# Mutating a minibinder against a bacterial PC4 domain protein

The target is a bacterial protein containing a transcriptional coactivator p15 (PC4) C-terminal domain.

Target sequence: MYSKLRINIKTCFRIGVEVTMAEIKFDIIKNIAVLSEGAKGWKREVNIISWNGRKPKIDIRDWDESHVKMGKGITLSSDELKQLKEVLDQINIDELDID

Starting binder sequence: GLQDLLEIAKELVEILSPVSGDEMIKILIIKTEELIKEIENTEDKSIATFVKFAARLIELAAVVKMLYPRDEDLVSKSEILMSRIEKAFDEEMN

The two are predicted to dock like this:
């Protein structure tokens, strides 16, 4: 019973996955930096990404080596990026006593 | 039925909603909300319509798991929702 139903669900899933993947797109326009390297080829990156063909934004997240799989990340507008840069310019990292 | 799928879709939005600032998560929420609206507006209760909506919903849950494989919380919650969709599908086919 369960195996037969799972086969039917897999058929529905295959059809649906193709449609959704075609409608969800991101393009990495430029790799700005690799901040660190993790296990199994994963890297923490700063990229410029166009989400669904929209004007690109700065994006910070972990990626696998093929840039297909991701961690949760943060996407910044141009204004947010400018504010972050100004804040970081005011910080002496060596004085922060952080890891 | 369709009501089961609607409840599961709303739960998917809930598990994605605590993550602000992530553009991929925002896209997944928008796509799920579009599905919710389509289910709410459909008058067609046929099996074919149920199967179409179930396939789209399980696809969205599967995409979360496929894109974020290292996020144990998202993977676990997505797998639970996929199992609930399978159960709803089984009940509809019987």
């Amino acid at each position: 019973m369960y195996s037969k139903l799972r086969i039917n669900i897999k058929t529905c899933f295959r059809i649906g996955v193709e449609v959704t993947m075609a409608e969800i797109k991101f393009d990495i326009i430029k790799n700005i930096a690799v901040l660190s390297e993790g296990a199994k080829g994963w890297k923490r990156e700063v990229n410029i990404i166009s989400w669904n063909g929209r004007k690109p934004k700065i994006d910070i997240r972990d990626w696998d080596e093929s840039h297909v799989k991701m961690g949760k990340g943060i996407t910044l507008s141009s204004d947010e990026l400018k504010q972050l840069k100004e804040v970081l310019d005011q910080i002496n990292i060596d004085e922060l006593d952080i890891d | 039925g369709l009501q089961d799928l609607l409840e599961i879709a709303k739960e998917l939005v809930e598990i994605l909603s605590p993550v602000s600032g992530d553009e991929m998560i925002k896209i997944l929420i928008i796509k799920t909300e579009e599905l919710i609206k389509e289910i709410e507006n459909t008058e067609d209760k046929s099996i074919a319509t149920f199967v179409k909506f179930a396939a789209r919903l399980i696809e969205l849950a599967a995409v979360v798991k496929m894109l974020y494989p290292r996020d144990e919380d998202l993977v676990s919650k997505s797998e639970i929702l996929m199992s609930r969709i399978e159960k709803a599908f089984d009940e509809e086919m019987n």

Every structure and outcome here is a computed prediction, unconfirmed by experiment.

1. How does I30E affect the predicted favourability of binding? It goes up, and this candidate becomes the running best. Binder I30, in helix 2, has no steady contact with the target, whereas the new glutamate forms a salt bridge with target R54. A salt bridge between binder K31 and target E23 is lost. An acidic side chain probably suits the neighbourhood of the arginine better than a hydrophobic one, though the gain need not come from the new bridge itself.

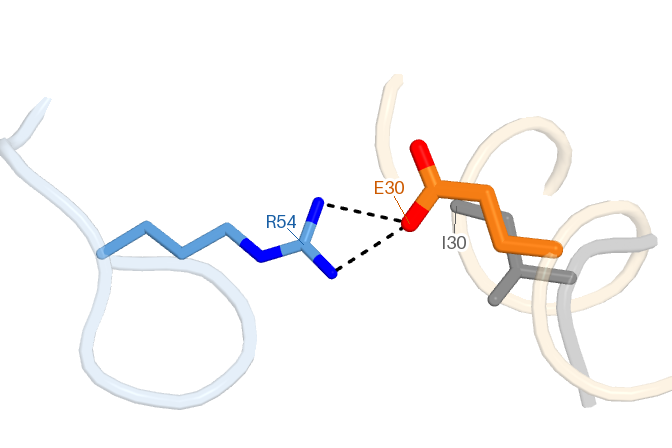
Binder mutation I30E beside target R54, with the old side chain in gray, the new one in orange and the target in blue. Throughout, dashed lines are the polar contacts of just the one model drawn; the discussion ignores those that don't recur across predictions.

2. Are E59A and R70N together expected to strengthen, weaken or preserve binding? They preserve it, by this estimate, and the running best stays. In binder helix 3, E59 rests against target G16, and alanine touches both G16 and V17. Binder loop position 70 lies against target W42 as either arginine or asparagine. Both sites keep their partners, and gains and losses elsewhere may cancel out.

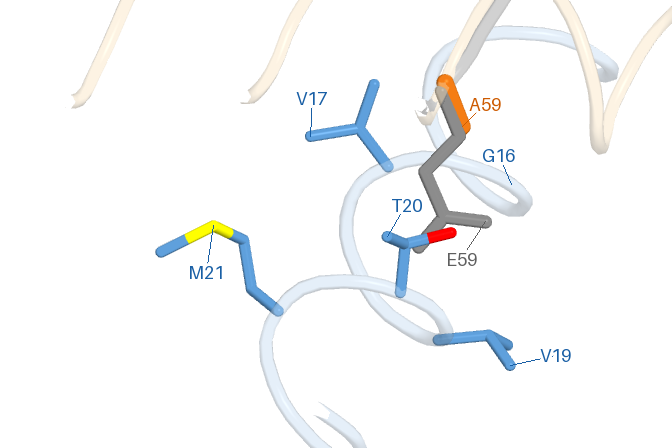
Binder mutation E59A with target G16, V17, V19, T20 and M21.

3. Does combining G21D and M24K strengthen predicted binding? No, it gets far weaker. In the running best, binder loop residue G21 makes a backbone hydrogen bond with target T75, while M24 in helix 2 nestles among target I24, F26, W51 and M70. The mutant cannot be placed reliably on the target. Putting a charge in that hydrophobic patch is probably costly, and replacing glycine may strain the loop, but the two effects cannot be separated.

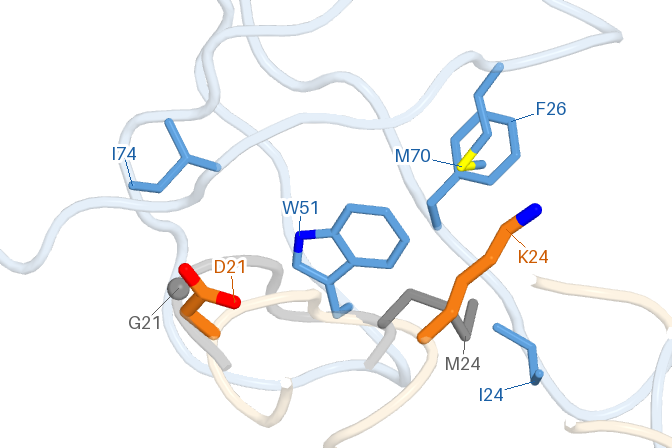
Binder mutations G21D and M24K with target I24, F26, W51, M70 and I74.

4. Does the D71P candidate gain or lose predicted affinity? It loses a great deal. Binder D71, in the loop before helix 4, lies against target K72 and forms a salt bridge with it. Proline has no steady contact, and the binder shifts: its L67 loses a backbone hydrogen bond to target M70, and its M24 leaves target F26 and M70. Proline's rigid ring may distort the loop enough to disturb the wider interface.

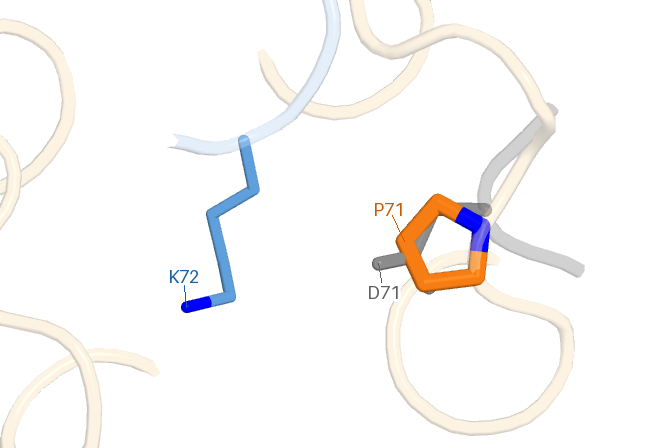
Binder mutation D71P with target K72.

5. What does D71T do to the computed favourability of binding? It is essentially unaffected, so the running best keeps D71. Threonine gives up the salt bridge but still sits against target K72, suggesting that a charge is optional at this loop position. New hydrogen bonds, from binder M66 to target K69 and from binder R70 to target A39, may also compensate.

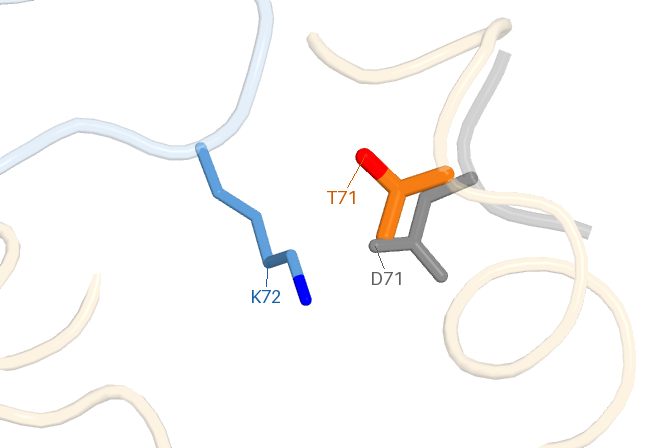
Binder mutation D71T with target K72.

6. What is the best estimate for G21I with D22T: stronger, weaker or unchanged binding? Far weaker, by this estimate. Next to the backbone bond between binder G21 and target T75, binder D22 forms a salt bridge with target R61 and a hydrogen bond to the backbone of target G73. The mutant has no dependable bound arrangement to inspect. Two branched side chains may fit this loop poorly, and threonine lacks the charge that complements R61, but neither mutation can be singled out.

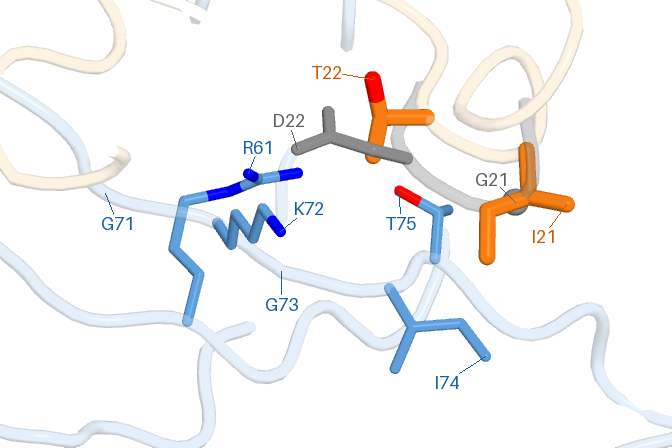
Binder mutations G21I and D22T with target R61 and G71 through T75.

7. Is I27N predicted to strengthen binding? No, modelled binding gets weaker. In binder helix 2, I27 presses against target W51, N52 and R54, while asparagine only grazes N52. A small polar side chain is probably a poor substitute for isoleucine's hydrophobic surface beside the tryptophan.

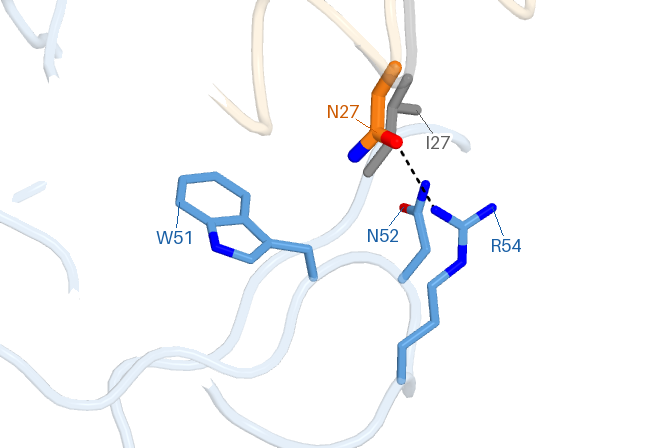
Binder mutation I27N with target W51, N52 and R54.

8. Does E30D raise or lower predicted affinity? Neither: it is about the same, and E30 stays. The shorter aspartate in binder helix 2 loses the salt bridge to target R54 and finds no other steady partner. That bridge therefore seems dispensable. A negative charge in the vicinity may be enough, although the contacts alone do not settle this.

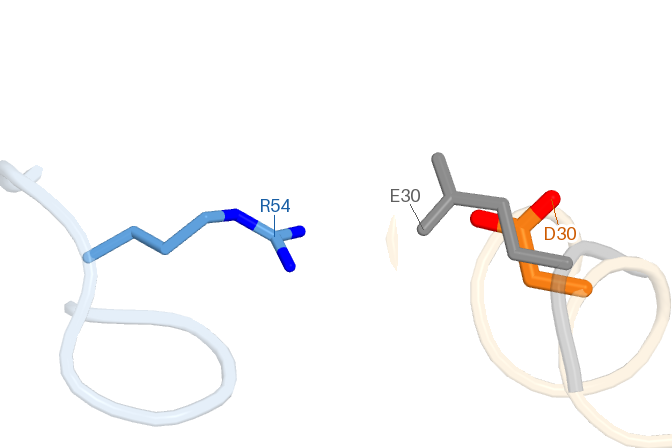
Binder mutation E30D with target R54.

9. How does the modelled favourability of binding respond to D71N? It goes down. Asparagine loses both the salt bridge and the packing that binder D71 has with target K72, and binder L74 also parts from that lysine. Since the equally neutral threonine is tolerated, staying in contact with K72 appears to matter more than the charge alone.

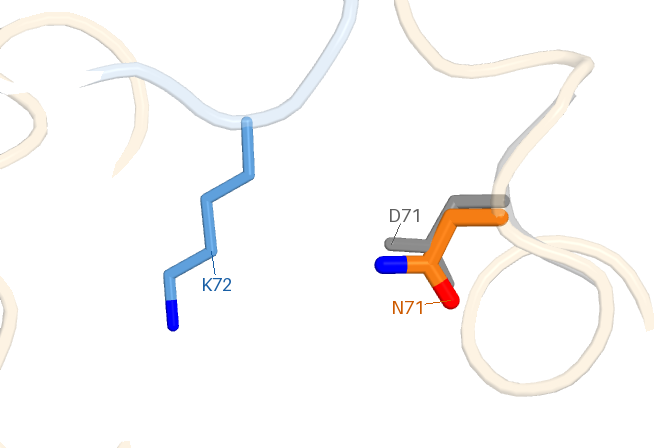
Binder mutation D71N with target K72.

10. Should we expect G21N with R70V to strengthen, weaken or preserve binding? The estimate is that they weaken it greatly. In the running best, these binder loop residues supply the backbone bond to target T75 and a contact with target W42, respectively. The mutant's position on the target is too uncertain to read. Every candidate that replaces G21 has fared very badly, which suggests a need for glycine, though each also carries a second mutation.

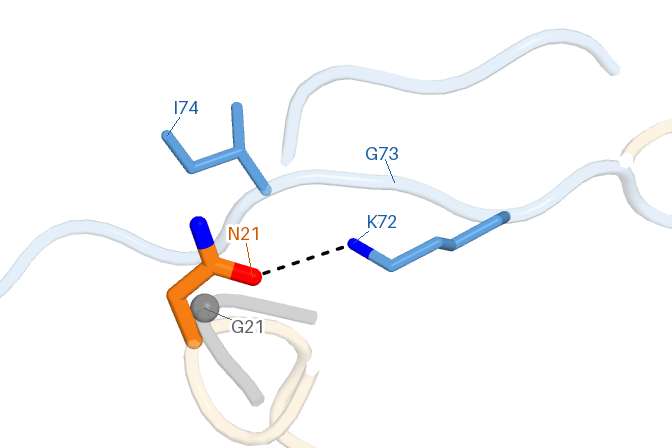
Binder mutation G21N with target K72, G73 and I74.

11. Does V51I tighten predicted binding? No, it stays about the same, and V51 is kept. Neither valine nor isoleucine at this site in binder helix 3 makes a steady target contact in this comparison, so the extra carbon presumably has little to act on.

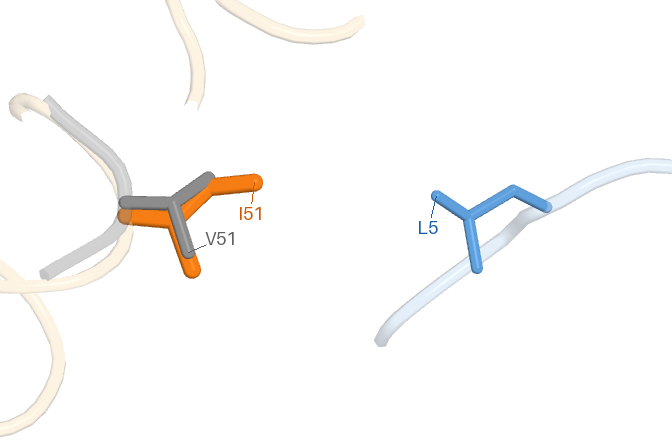
Binder mutation V51I with target L5.

12. Is the P69Y candidate expected to gain or lose affinity? It loses predicted affinity by a wide margin. Binder P69, in the loop after helix 3, sits against target K69, whereas tyrosine only brushes target K69 and W42. Farther away, binder M24 loses target F26 and binder E86 loses target I9. Proline may hold the loop in a shape that helps seat the whole binder.

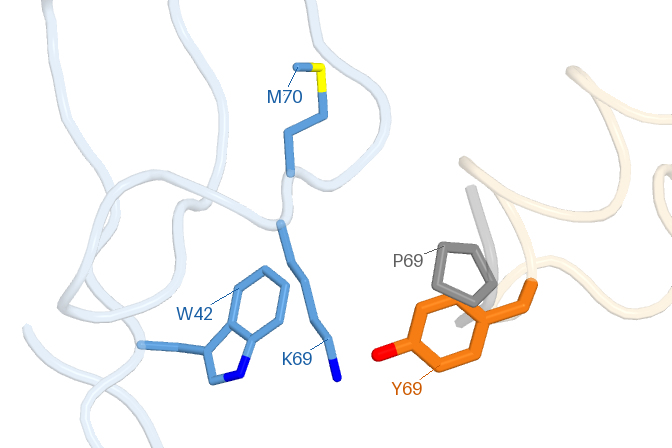
Binder mutation P69Y with target W42, K69 and M70.

13. How do L28I and E59G together affect the predicted favourability of binding? It goes up, and both join I30E in the running best. Position 28 in binder helix 2 only skims target I24, before and after. In helix 3, glycine trades glutamate's packing against target G16 for light contact with G16, V17 and T20. Meanwhile, binder I58 and M82 gain contact with target F13, and binder V63 with target M21. Removing the side chain may let the helices settle together. However, the E59A and R70N candidate gains similar contacts without improving, and neither mutation here is tested alone, so the credit belongs to the pair.

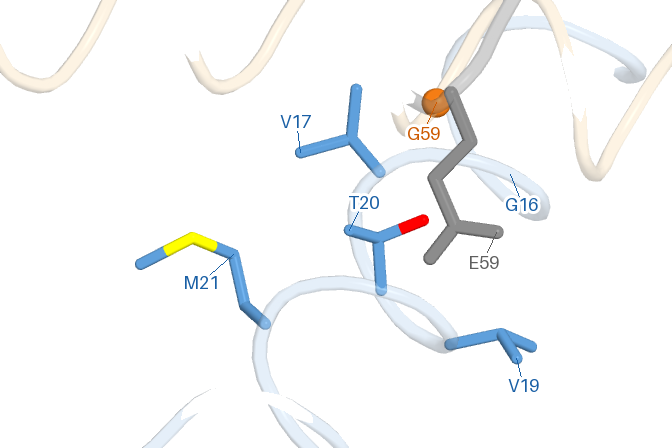
Binder mutation E59G with target G16, V17, V19, T20 and M21.

14. Are I27Y and L60N estimated to strengthen, weaken or preserve binding? They weaken it, by this estimate, and neither is kept. In binder helix 2, I27 contacts target I24, W51 and N52, and tyrosine exchanges W51 for R54. In binder helix 3, L60 lightly touches target T20 and I24, and asparagine keeps only T20. Losing the tryptophan contact echoes I27N and may be part of the cost, but L60N could also unsettle its helix.

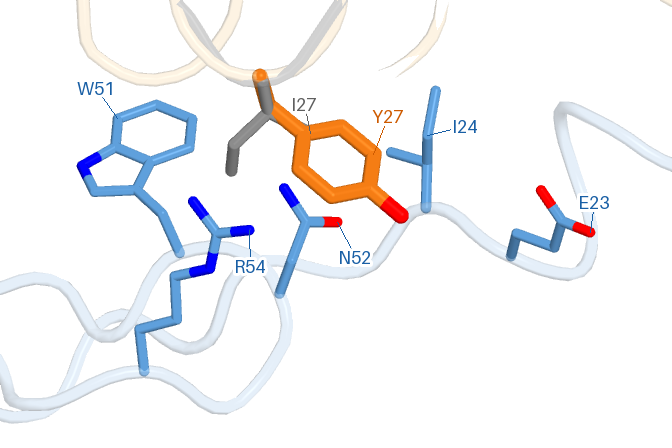
Binder mutation I27Y with target E23, I24, W51, N52 and R54.

15. Does D90E strengthen computed binding? No, it is about level with the running best, which keeps D90. This aspartate in binder helix 4 has no steady target contact, and the longer glutamate just reaches target I9. A glancing touch between an acidic side chain and a hydrophobic one probably offers little.

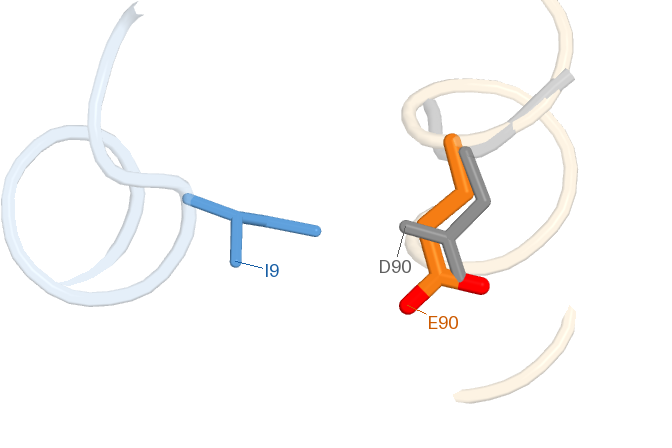
Binder mutation D90E with target I9.

16. Does the A54V candidate gain or lose predicted affinity? It gains, and becomes the running best. In binder helix 3, alanine hardly reaches target C12, while valine packs against it. Binder F89 loses its own contact with that cysteine, but valine's added hydrophobic bulk plausibly fills the space better.

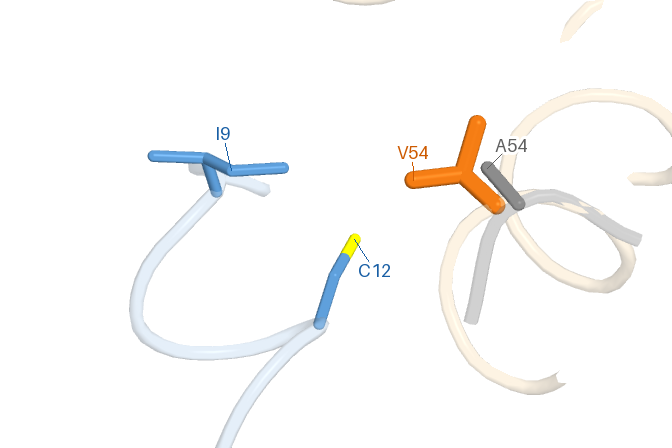
Binder mutation A54V with target I9 and C12.

The best design overall carries L28I, I30E, A54V and E59G. It ranks far above the start in the predictions, and its interface is modelled with confidence.

Final binder sequence: GLQDLLEIAKELVEILSPVSGDEMIKIIIEKTEELIKEIENTEDKSIATFVKFVARLIGLAAVVKMLYPRDEDLVSKSEILMSRIEKAFDEEMN

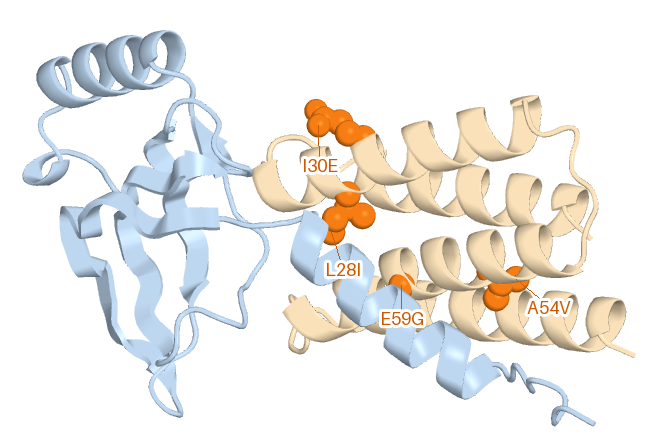
The final complex, with the target in pale blue, the binder in pale orange and the side chains that differ from the start as orange spheres.

What does this target want from a binder? The predictions favour two loops anchored by backbone hydrogen bonds. At the first, binder G21 pairs with target T75, followed by acidic D22 and E23, which meet target R61 and K57. Just before the second, binder L67 pairs with target M70. That loop does best with proline at 69 and a residue at 71 that stays against target K72, such as aspartate or threonine.

Along the helices, the predictions mostly favour hydrophobic side chains: binder M24 and I27 on the patch around target W51, V54 against target C12, and I58 against target F13. They also favour an acidic residue at binder position 30, near target R54, and glycine at 59 when paired with isoleucine at 28.

The binder changes they disfavour are asparagine at 27, tyrosine at 69, and proline or asparagine at 71. Replacing G21 or D22, putting a charge at 24, and introducing tyrosine at 27 or asparagine at 60 also look risky, although that evidence comes only from paired mutations.